Interviewer: The target is ribosomal processing cysteine protease Prp: MINVSVQKDEIRVLGHSGYAPPGQDIVCAAVSTLTQGLIASIEGLTGDRPDYTIAPGVFILKIKDLSEKSKLLVDSFFLGICGVASTHPDYVRLV

The starting antibody Fv, numbered sequentially along each chain, is: VH: QVQLQQSDAELVKPGASVKISCKASGYDFKYQILHWAKQKPEQGLEWIGYILGLNGNTKYNEKFKGKATLTADKSSSTAYMQLNSLTSEDSAVYFCKRNPVEHWGQGTTLTVSS VL: DIQMTQSPASLSVSVGETVTITCRASENIKNNLAWYQQKQGKSPQLLVYAASKLDDGVPSRFSGSGSGTQYSLKINSLQSEDFGSYYCQHSGAFLLTFGGGTRLEIK

Backbone model:
Amino acid sequence: MINVSVQKDEIRVLGHSGYAPPGQDIVCAAVSTLTQGLIASIEGLTGDRPDYTIAPGVFILKIKDLSEKSKLLVDSFFLGICGVASTHPDYVRLV
Amino acid sequence: QVQLQQSDAELVKPGASVKISCKASGYDFKYQILHWAKQKPEQGLEWIGYILGLNGNTKYNEKFKGKATLTADKSSSTAYMQLNSLTSEDSAVYFCKRNPVEHWGQGTTLTVSS
Amino acid sequence: DIQMTQSPASLSVSVGETVTITCRASENIKNNLAWYQQKQGKSPQLLVYAASKLDDGVPSRFSGSGSGTQYSLKINSLQSEDFGSYYCQHSGAFLLTFGGGTRLEIK
């Protein structure tokens, strides 16, 4: 189960889906696309320097001091992750 | 603690309008989808529509278009549902419900009586 | 639009019995189904999410099952506090659909 928390100061994406073995896990791939895409978008489209942590089963991004451009990208991430959770409720949950 | 506190019960006359509130506390109002549902006495739950906390965009069940209007005030963390042109068919308990992190309000009883 | 058909509409049963409530979706909803209990005069309370996962604090006598278009809530060894109404709910990303409900009464 991947647990996702989106709050005013911080995004947390914690855990592993358990959908399939590494390299075949489309749920992990979808979530990683959204998390890595968010960081790449902030760095490539805004002047912000995002404060984040990435490790196996851990993504944490501090969002409190981000620009309005970056906050729009966080909003897009929120809508995207809601879609993934709706499609894969056994493996992804917002908390 | 996350809470959704709804406004008090209303007794209104046919033809009037009413505005029911749902005040959120204990979380960021922006990252939620706030739903409204109707439950007539001894009957099931009926979805009315939602409002997105992040931008105020709404979607309605076709049955409730023109009857219900959903709004939100981000600064007070409060969502509102206005019901217009009230009839006895509008007498029900109305709930607000937060998604995706689920919480329900306590319900607001509306009685439409002459 | 997805339609949810819940059955039975009511049941009259005794404490200690086992009951099964069913919910049928008009199309595959991929386990995006929740079960709620509602006591008279109260708001609905979540029992089961993702078709089969118990919410925190829900007694183990409750269980959800199913996939695709067919889902069930089972209550083993029914207790006096279990009487009330039960609803299934499907949620897409942004839309909700409720089943018609099941009233569970003391025989």
């Amino acid at each position: 189960m991947i647990n996702v928390s989106v709050q005013k100061d911080e995004i947390r994406v914690l855990g592993h889906s358990g959908y399939a073995p590494p390299g075949q896990d489309i749920v992990c791939a979808a979530v990683s696309t959204l998390t890595q895409g968010l960081i790449a978008s902030i760095e490539g489209l805004t002047g912000d320097r995002p404060d984040y942590t990435i490790a196996p089963g851990v993504f944490i991004l501090k969002i409190k001091d981000l620009s309005e451009k970056s906050k729009l990208l966080v909003d897009s991430f929120f809508l995207g992750i809601c879609g993934v959770a709706s499609t894969h409720p056994d493996y992804v949950r917002l908390v | 603690q996350v809470q959704l506190q709804q406004s008090d019960a209303e007794l209104v006359k046919p033809g009037a309008s009413v505005k029911i509130s749902c005040k959120a506390s204990g979380y960021d109002f922006k990252y939620q989808i706030l739903h409204w549902a109707k439950q007539k006495p001894e009957q099931g739950l009926e979805w009315i529509g939602y409002i997105l906390g992040l931008n105020g965009n709404t979607k309605y069940n076709e049955k409730f278009k023109g009857k219900a209007t959903l709004t939100a005030d981000k600064s007070s963390s409060t969502a509102y549902m206005q019901l217009n042109s009230l009839t006895s068919e509008d007498s029900a308990v109305y709930f607000c419900k937060r998604n995706p992190v689920e919480h329900w309000g306590q319900g607001t009883t509306l009685t439409v009586s002459s | 639009d997805i339609q949810m058909t819940q059955s039975p509409a009511s049941l009259s049963v005794s404490v200690g019995e086992t009951v099964t409530i069913t919910c049928r979706a008009s199309e595959n909803i991929k386990n995006n189904l929740a079960w709620y209990q509602q006591k008279q005069g109260k708001s609905p309370q979540l029992l089961v999410y993702a078709a089969s996962k118990l919410d925190d604090g829900v007694p183990s006598r409750f269980s959800g099952s199913g996939s695709g278009t067919q889902y069930s809530l089972k209550i083993n060894s029914l207790q006096s506090e279990d009487f009330g109404s039960y609803y299934c709910q499907h949620s897409g990303a942004f839309l909700l659909t409720f089943g018609g409900g099941t009233r569970l009464e003391i025989k």

Designer: Every structure here, and every rise, fall or tie in binding, is computed rather than measured.

Interviewer: With H: and L: marking the antibody's heavy and light chains, and target residues unprefixed, what does H:Y31D/L:D55T do?

Designer: Computed binding goes down sharply. In the starting design, H:Y31 in CDR-H1 lies against V6, D75 and F78 and hydrogen bonds to D75, while L:D55 in CDR-L2 forms a salt bridge with R93. The variant has no reliable placement, but it plausibly suffers from trading a ring for a negative charge near D75 and giving up that bridge.

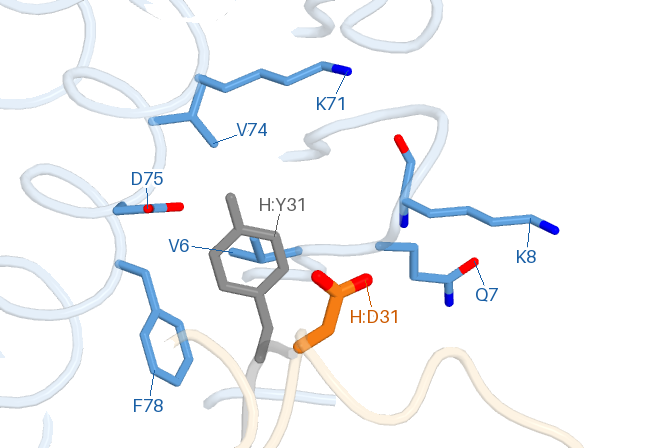
H:Y31D is overlaid on the earlier pose near V6, D75 and F78, with the old side chain gray, the new one orange and the target blue. Throughout, dashed lines are the polar contacts of just the one model drawn; the description keeps to bonds found in a majority of the models.

Interviewer: What about H:K30P/L:N32D/L:A50R?

Designer: It scores far below the starting design in the prediction, and its binding mode is uncertain. Proline cannot reproduce the salt bridge from H:K30 to D75. L:N32 in CDR-L1 hydrogen bonds to S86, and both it and L:A50 touch P89, so added charge and bulk may disturb that fit.

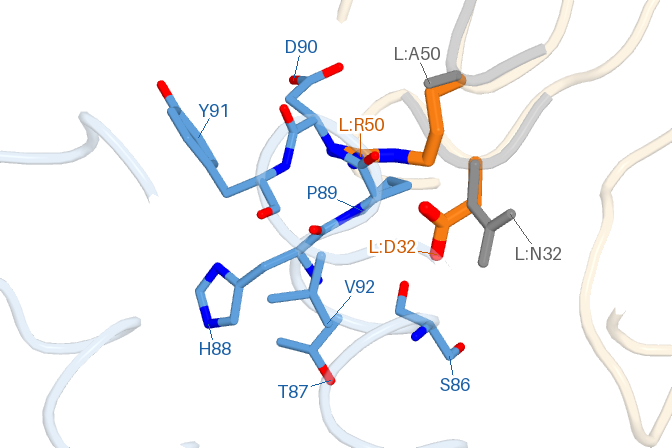
L:N32D and L:A50R are overlaid on the earlier pose near S86, P89 and D90.

Interviewer: And L:G92F/L:F94Y, in CDR-L3?

Designer: That is a much poorer predicted binder. L:G92 only grazes S86, and L:F94 rests on L79. A new ring might crowd the loop, or the hydroxyl might sit badly on a nonpolar surface, but without a trustworthy structure these are guesses.

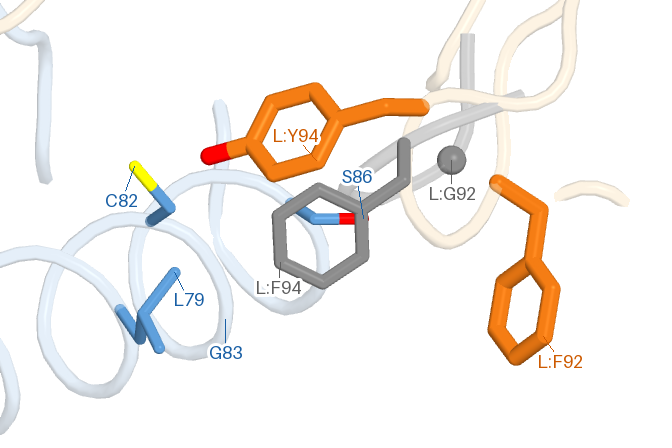
L:G92F and L:F94Y are overlaid on the earlier pose near L79, C82 and S86.

Interviewer: How does H:D28Q/L:F94W fare?

Designer: It comes out far behind in the prediction, with no settled pose. H:D28 touches K8 and hydrogen bonds to its backbone, which a longer, neutral glutamine may fail to do. Tryptophan may also be too large for the place L:F94 occupies against L79.

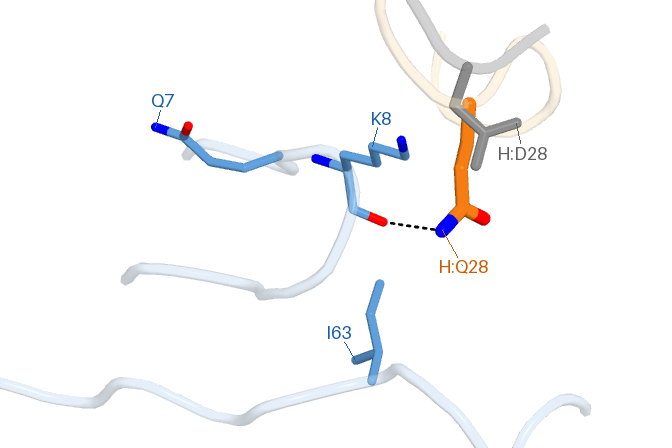
H:D28Q is shown with Q7, K8 and I63.

Interviewer: What happens with L:Y49I/L:K53S/L:F94A?

Designer: Computed binding drops steeply, and the model cannot place the variant with confidence. Framework residue L:Y49 leans on R93 and hydrogen bonds to it, L:K53 touches M1 and D90, and L:F94 covers L79. All three shrink, so lost contact surface is a likely cause.

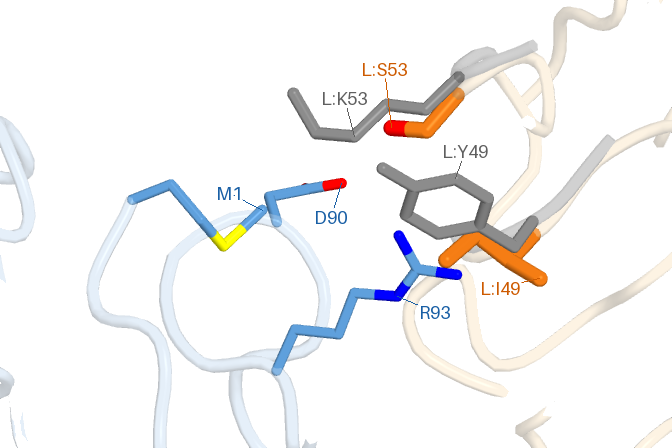
L:Y49I and L:K53S are overlaid on the earlier pose near M1, D90 and R93.

Interviewer: What does H:N99E/H:P100G/H:V101G do, in CDR-H3?

Designer: Computed binding goes up by a wide margin, and this becomes the best design so far. Previously H:P100 pressed on F78 and L94, and H:V101 on L94 and V95. The glycines contribute little direct contact, but H:E99 now lies against L94, where the asparagine had no lasting partner.

The pose also shifts. H:Q32 gains a hydrogen bond to the V95 backbone, H:L52 meets F78 and H:D28 meets Q7. Meanwhile L:N31 loses its hydrogen bond to D90, L:N32 its bond to the S86 backbone, and L:A50 its contact with P89. A slimmer, more flexible loop may let the antibody settle better, though no single substitution can take the credit.

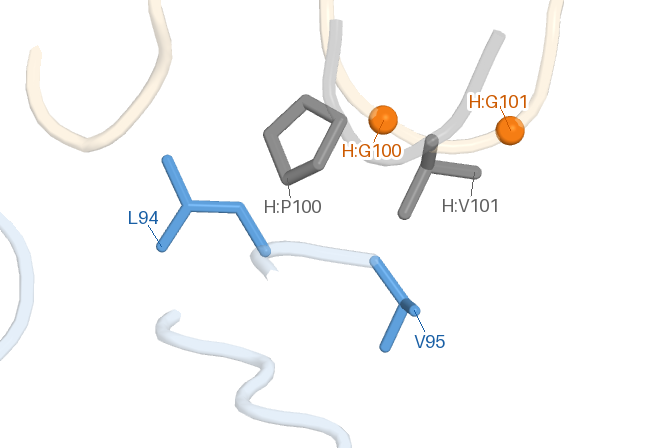
H:P100G and H:V101G are shown near L94 and V95, with the old binder overlaid on the new pose.

Interviewer: On that background, how is H:L52Y/H:L54N/L:N32H?

Designer: It is a far poorer predicted binder, with no dependable structure. In CDR-H2, H:L52 contacts F78, and H:L54 contacts D75 and L79. More polar replacements may suit this largely hydrophobic helix face badly, and histidine puts a ring where L:N32 meets D90.

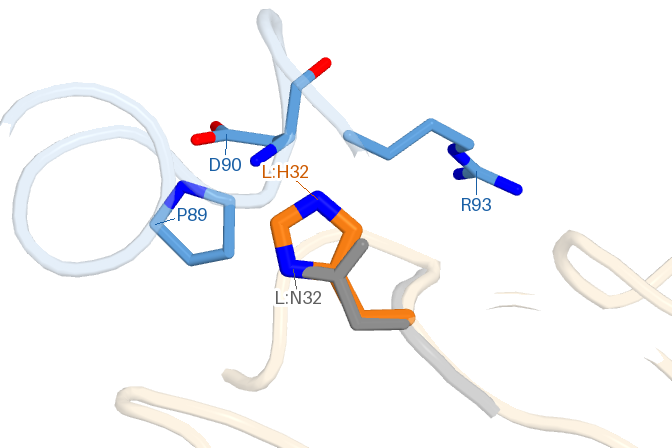
L:N32H is overlaid on the earlier pose near P89, D90 and R93.

Interviewer: And H:G53V/L:G92L?

Designer: It comes out ahead in the prediction, and both substitutions carry forward into the best design so far. L:L92 reaches P89, whereas the glycine had no stable contact. H:53 stays off the target with either residue. The H:G100 backbone gains a hydrogen bond to R93, while the H:D28 contact with Q7 and the H:Q32 bond to V95 disappear. Leucine against the nonpolar proline ring is an appealing explanation, but valine could help by shaping CDR-H2.

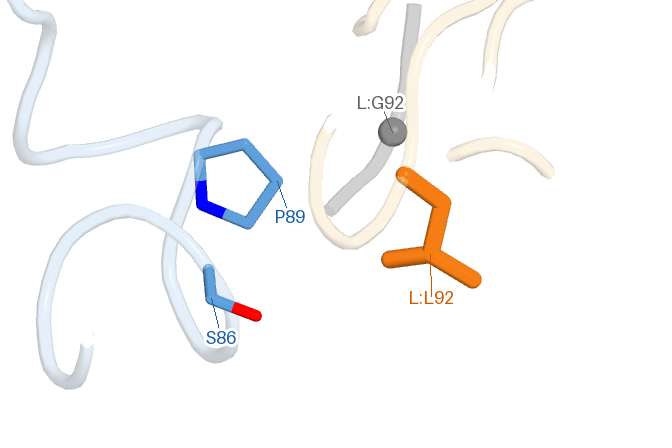
L:G92L is shown with S86 and P89.

Interviewer: What comes of H:E99W/L:N32E/L:K53W?

Designer: Computed binding falls a long way. H:W99 still touches L94, and L:E32 keeps the asparagine's contacts with P89 and D90, including a hydrogen bond to the D90 backbone. However, it brings a negative charge close to D90, and repulsion probably outweighs keeping those contacts. L:W53 also loses the lysine's faint touch on M1, and H:Y31 loses contact with V74.

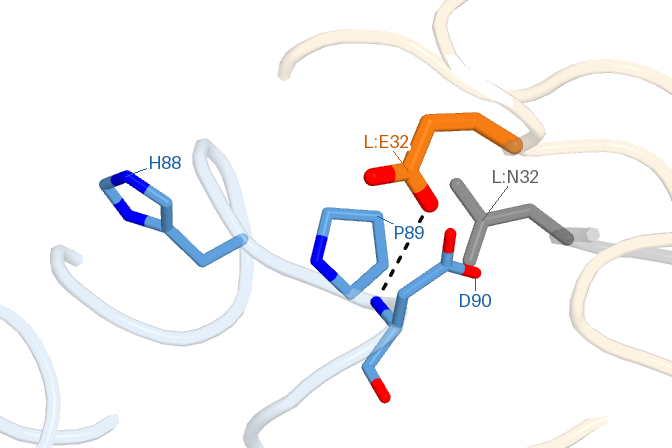
L:N32E is shown with H88, P89 and D90.

Interviewer: How about H:E102G/L:D55E?

Designer: Predicted binding is about level, and neither is kept. Neither position holds on to the target before or after, which probably explains the tolerance. The starting bridge from L:D55 to R93 is already absent in the best design so far.

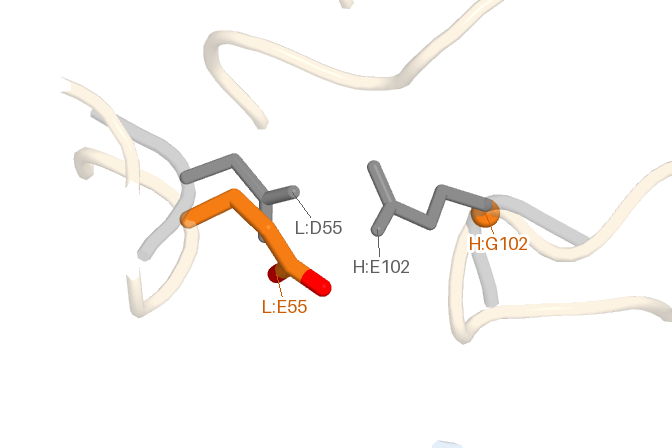
H:E102G and L:D55E are shown with no target residue near enough to draw.

Interviewer: And H:R98M/L:A93N?

Designer: It ties in the prediction, so the best design so far stands. Methionine loses the hydrogen bond from H:R98 to the V95 backbone, but H:Y27 now touches V95 and H:E102 pairs with R93, perhaps compensating. The bond between L:93 and S86 joins two backbones, so it can survive a change of side chain.

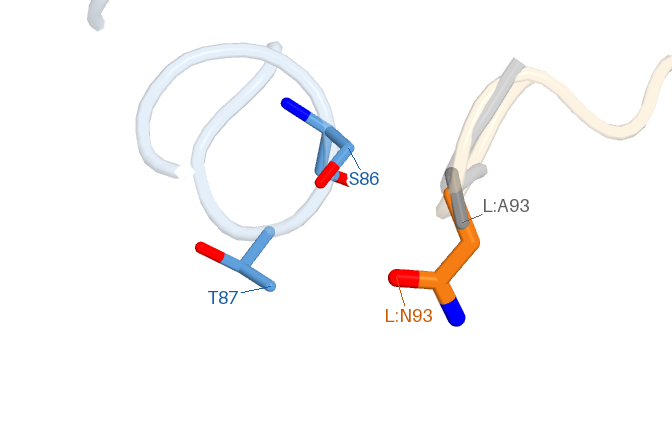
L:A93N is shown with S86 and T87.

Interviewer: What does H:Y31V/H:G100K/L:K30H give?

Designer: A much poorer predicted binder, whose placement is unclear. Valine cannot match the reach of H:Y31 across V6, V74, D75 and F78, or its hydrogen bond. Lysine adds bulk and positive charge where the H:G100 backbone bonds to R93. L:K30 only brushes D90, making it a less obvious suspect.

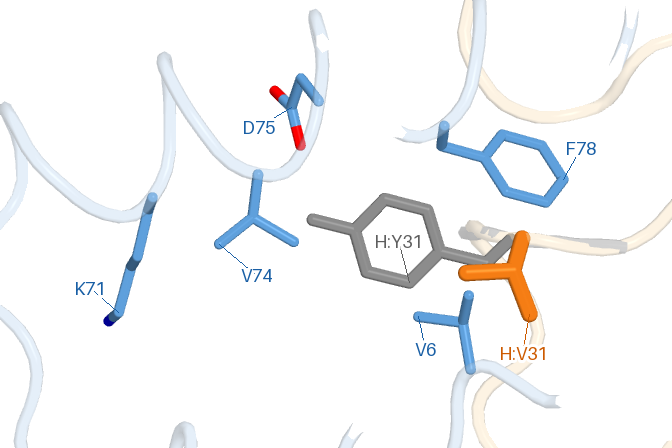
H:Y31V is overlaid on the earlier pose near V6, V74, D75 and F78.

Interviewer: What about H:L54R/L:N32F?

Designer: Computed binding goes down heavily, and no convincing pose emerges. Arginine might seem a partner for D75, but H:L54 also covers the hydrophobic L79. Phenylalanine lacks the amide that lets L:N32 hydrogen bond to the D90 backbone. Either could be responsible.

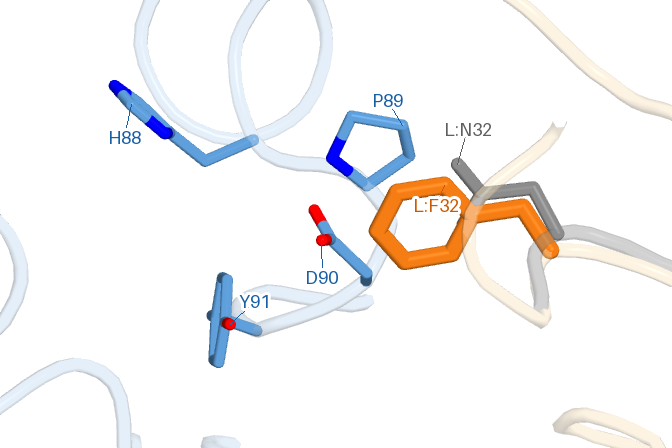
L:N32F is overlaid on the earlier pose near P89 and D90.

Interviewer: How does H:K30N/L:Y49D compare?

Designer: It scores about even in the prediction and is not adopted. The salt bridge from H:K30 to D75 vanishes, while L:D49 forms one with R93 in place of the tyrosine's packing. New contacts join H:I33 to L94, H:L54 to F78 and L:A93 to S86. However, H:G100 and L:N32 lose their hydrogen bonds, and L:N32 leaves P89. The gains and losses seem to cancel.

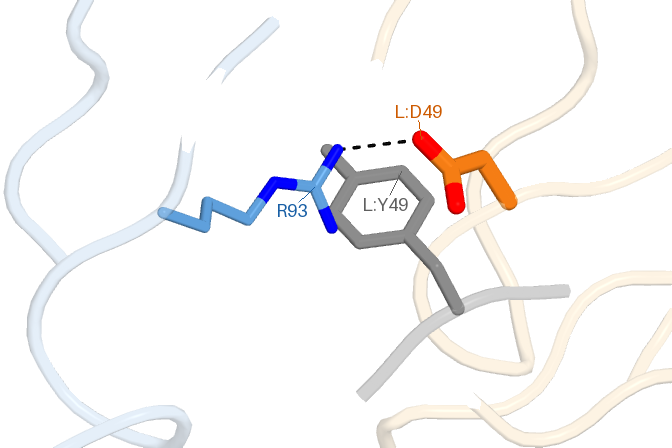
L:Y49D is shown with R93.

Interviewer: And H:Y31W/H:L54V/L:N32Q?

Designer: It comes out behind in the prediction. H:W31 keeps a hydrogen bond to D75 and extends to I63 and K71, while H:V54 still touches D75 and L79. L:Q32 bonds to the backbone of P89 instead of D90. H:K30 gains packing against D75, but H:G100 loses its bond to R93. That loss may matter, though the contacts do not clearly explain the decline.

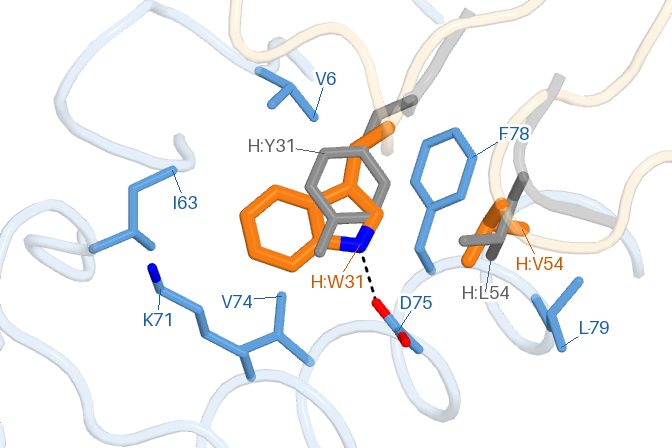
H:Y31W and H:L54V are shown with V6, I63, K71, D75, F78 and L79.

Interviewer: What happens with H:Y31I/H:G100N/L:S91G?

Designer: It scores far below the best design so far in the prediction. H:I31 retains V6 and F78 but loses V74 and D75, hydrogen bond included. H:N100 gives up the bond to R93 and only skims F78, L94 and V95, while H:E99 leaves L94. L:G91 drops the serine's marginal contact with P89. Weakening both heavy-chain sites together probably accounts for the fall.

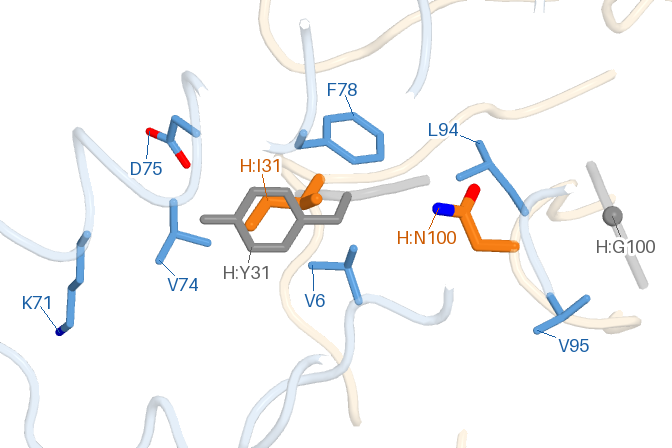
H:Y31I and H:G100N are shown with V6, D75, F78, L94 and V95.

Interviewer: How does H:D28N/H:Y31D turn out?

Designer: Computed binding goes down greatly, leaving the pose unresolved. H:D28 now makes only glancing contact with V6, Q7 and K8, so suspicion falls on H:Y31D, which again replaces the ring with an acid near D75.

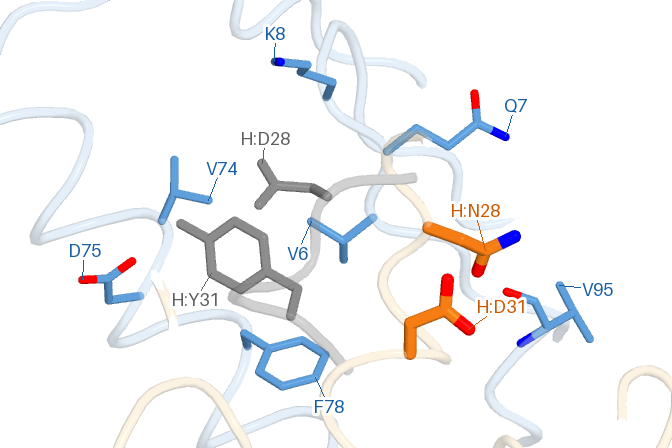
H:D28N and H:Y31D are overlaid on the earlier pose near V6, K8, D75 and F78.

Interviewer: Which design is best overall?

Designer: The one carrying H:G53V/H:N99E/H:P100G/H:V101G/L:G92L, a far better predicted binder than the start, with a confidently modelled interface: VH: QVQLQQSDAELVKPGASVKISCKASGYDFKYQILHWAKQKPEQGLEWIGYILVLNGNTKYNEKFKGKATLTADKSSSTAYMQLNSLTSEDSAVYFCKREGGEHWGQGTTLTVSS VL: DIQMTQSPASLSVSVGETVTITCRASENIKNNLAWYQQKQGKSPQLLVYAASKLDDGVPSRFSGSGSGTQYSLKINSLQSEDFGSYYCQHSLAFLLTFGGGTRLEIK

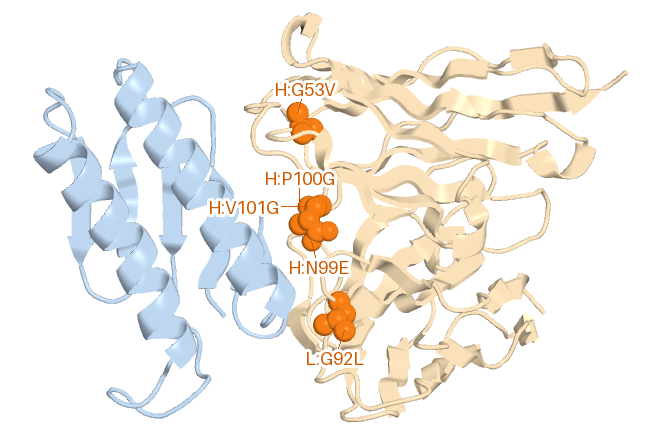
The final complex has the target in pale blue, the binder in pale orange and the changed side chains as orange spheres.

Interviewer: What does this target want from a binder?

Designer: The predictions favor an aromatic hydrogen bond donor at H:31, covering V6, V74 and F78 while bonding to D75. They favor hydrophobic side chains at H:54 against L79, L:92 against P89, and L:94 against C82, A85, S86 and L94. In CDR-H3, they favor glutamate followed by two glycines, with H:E99 on L94 and the H:G100 backbone bonding to R93. At L:32, a small neutral amide suits P89 and D90.

The contacts of H:K30 with D75, H:R98 with V95 and L:Y49 with R93 appear replaceable when others compensate, and L:93 holds S86 through its backbone. Since the substitutions come in groups, each preference is an inference, but the predictions argue against acids near D75 or D90, smaller residues at H:31, polar ones at H:54, and added bulk at H:100.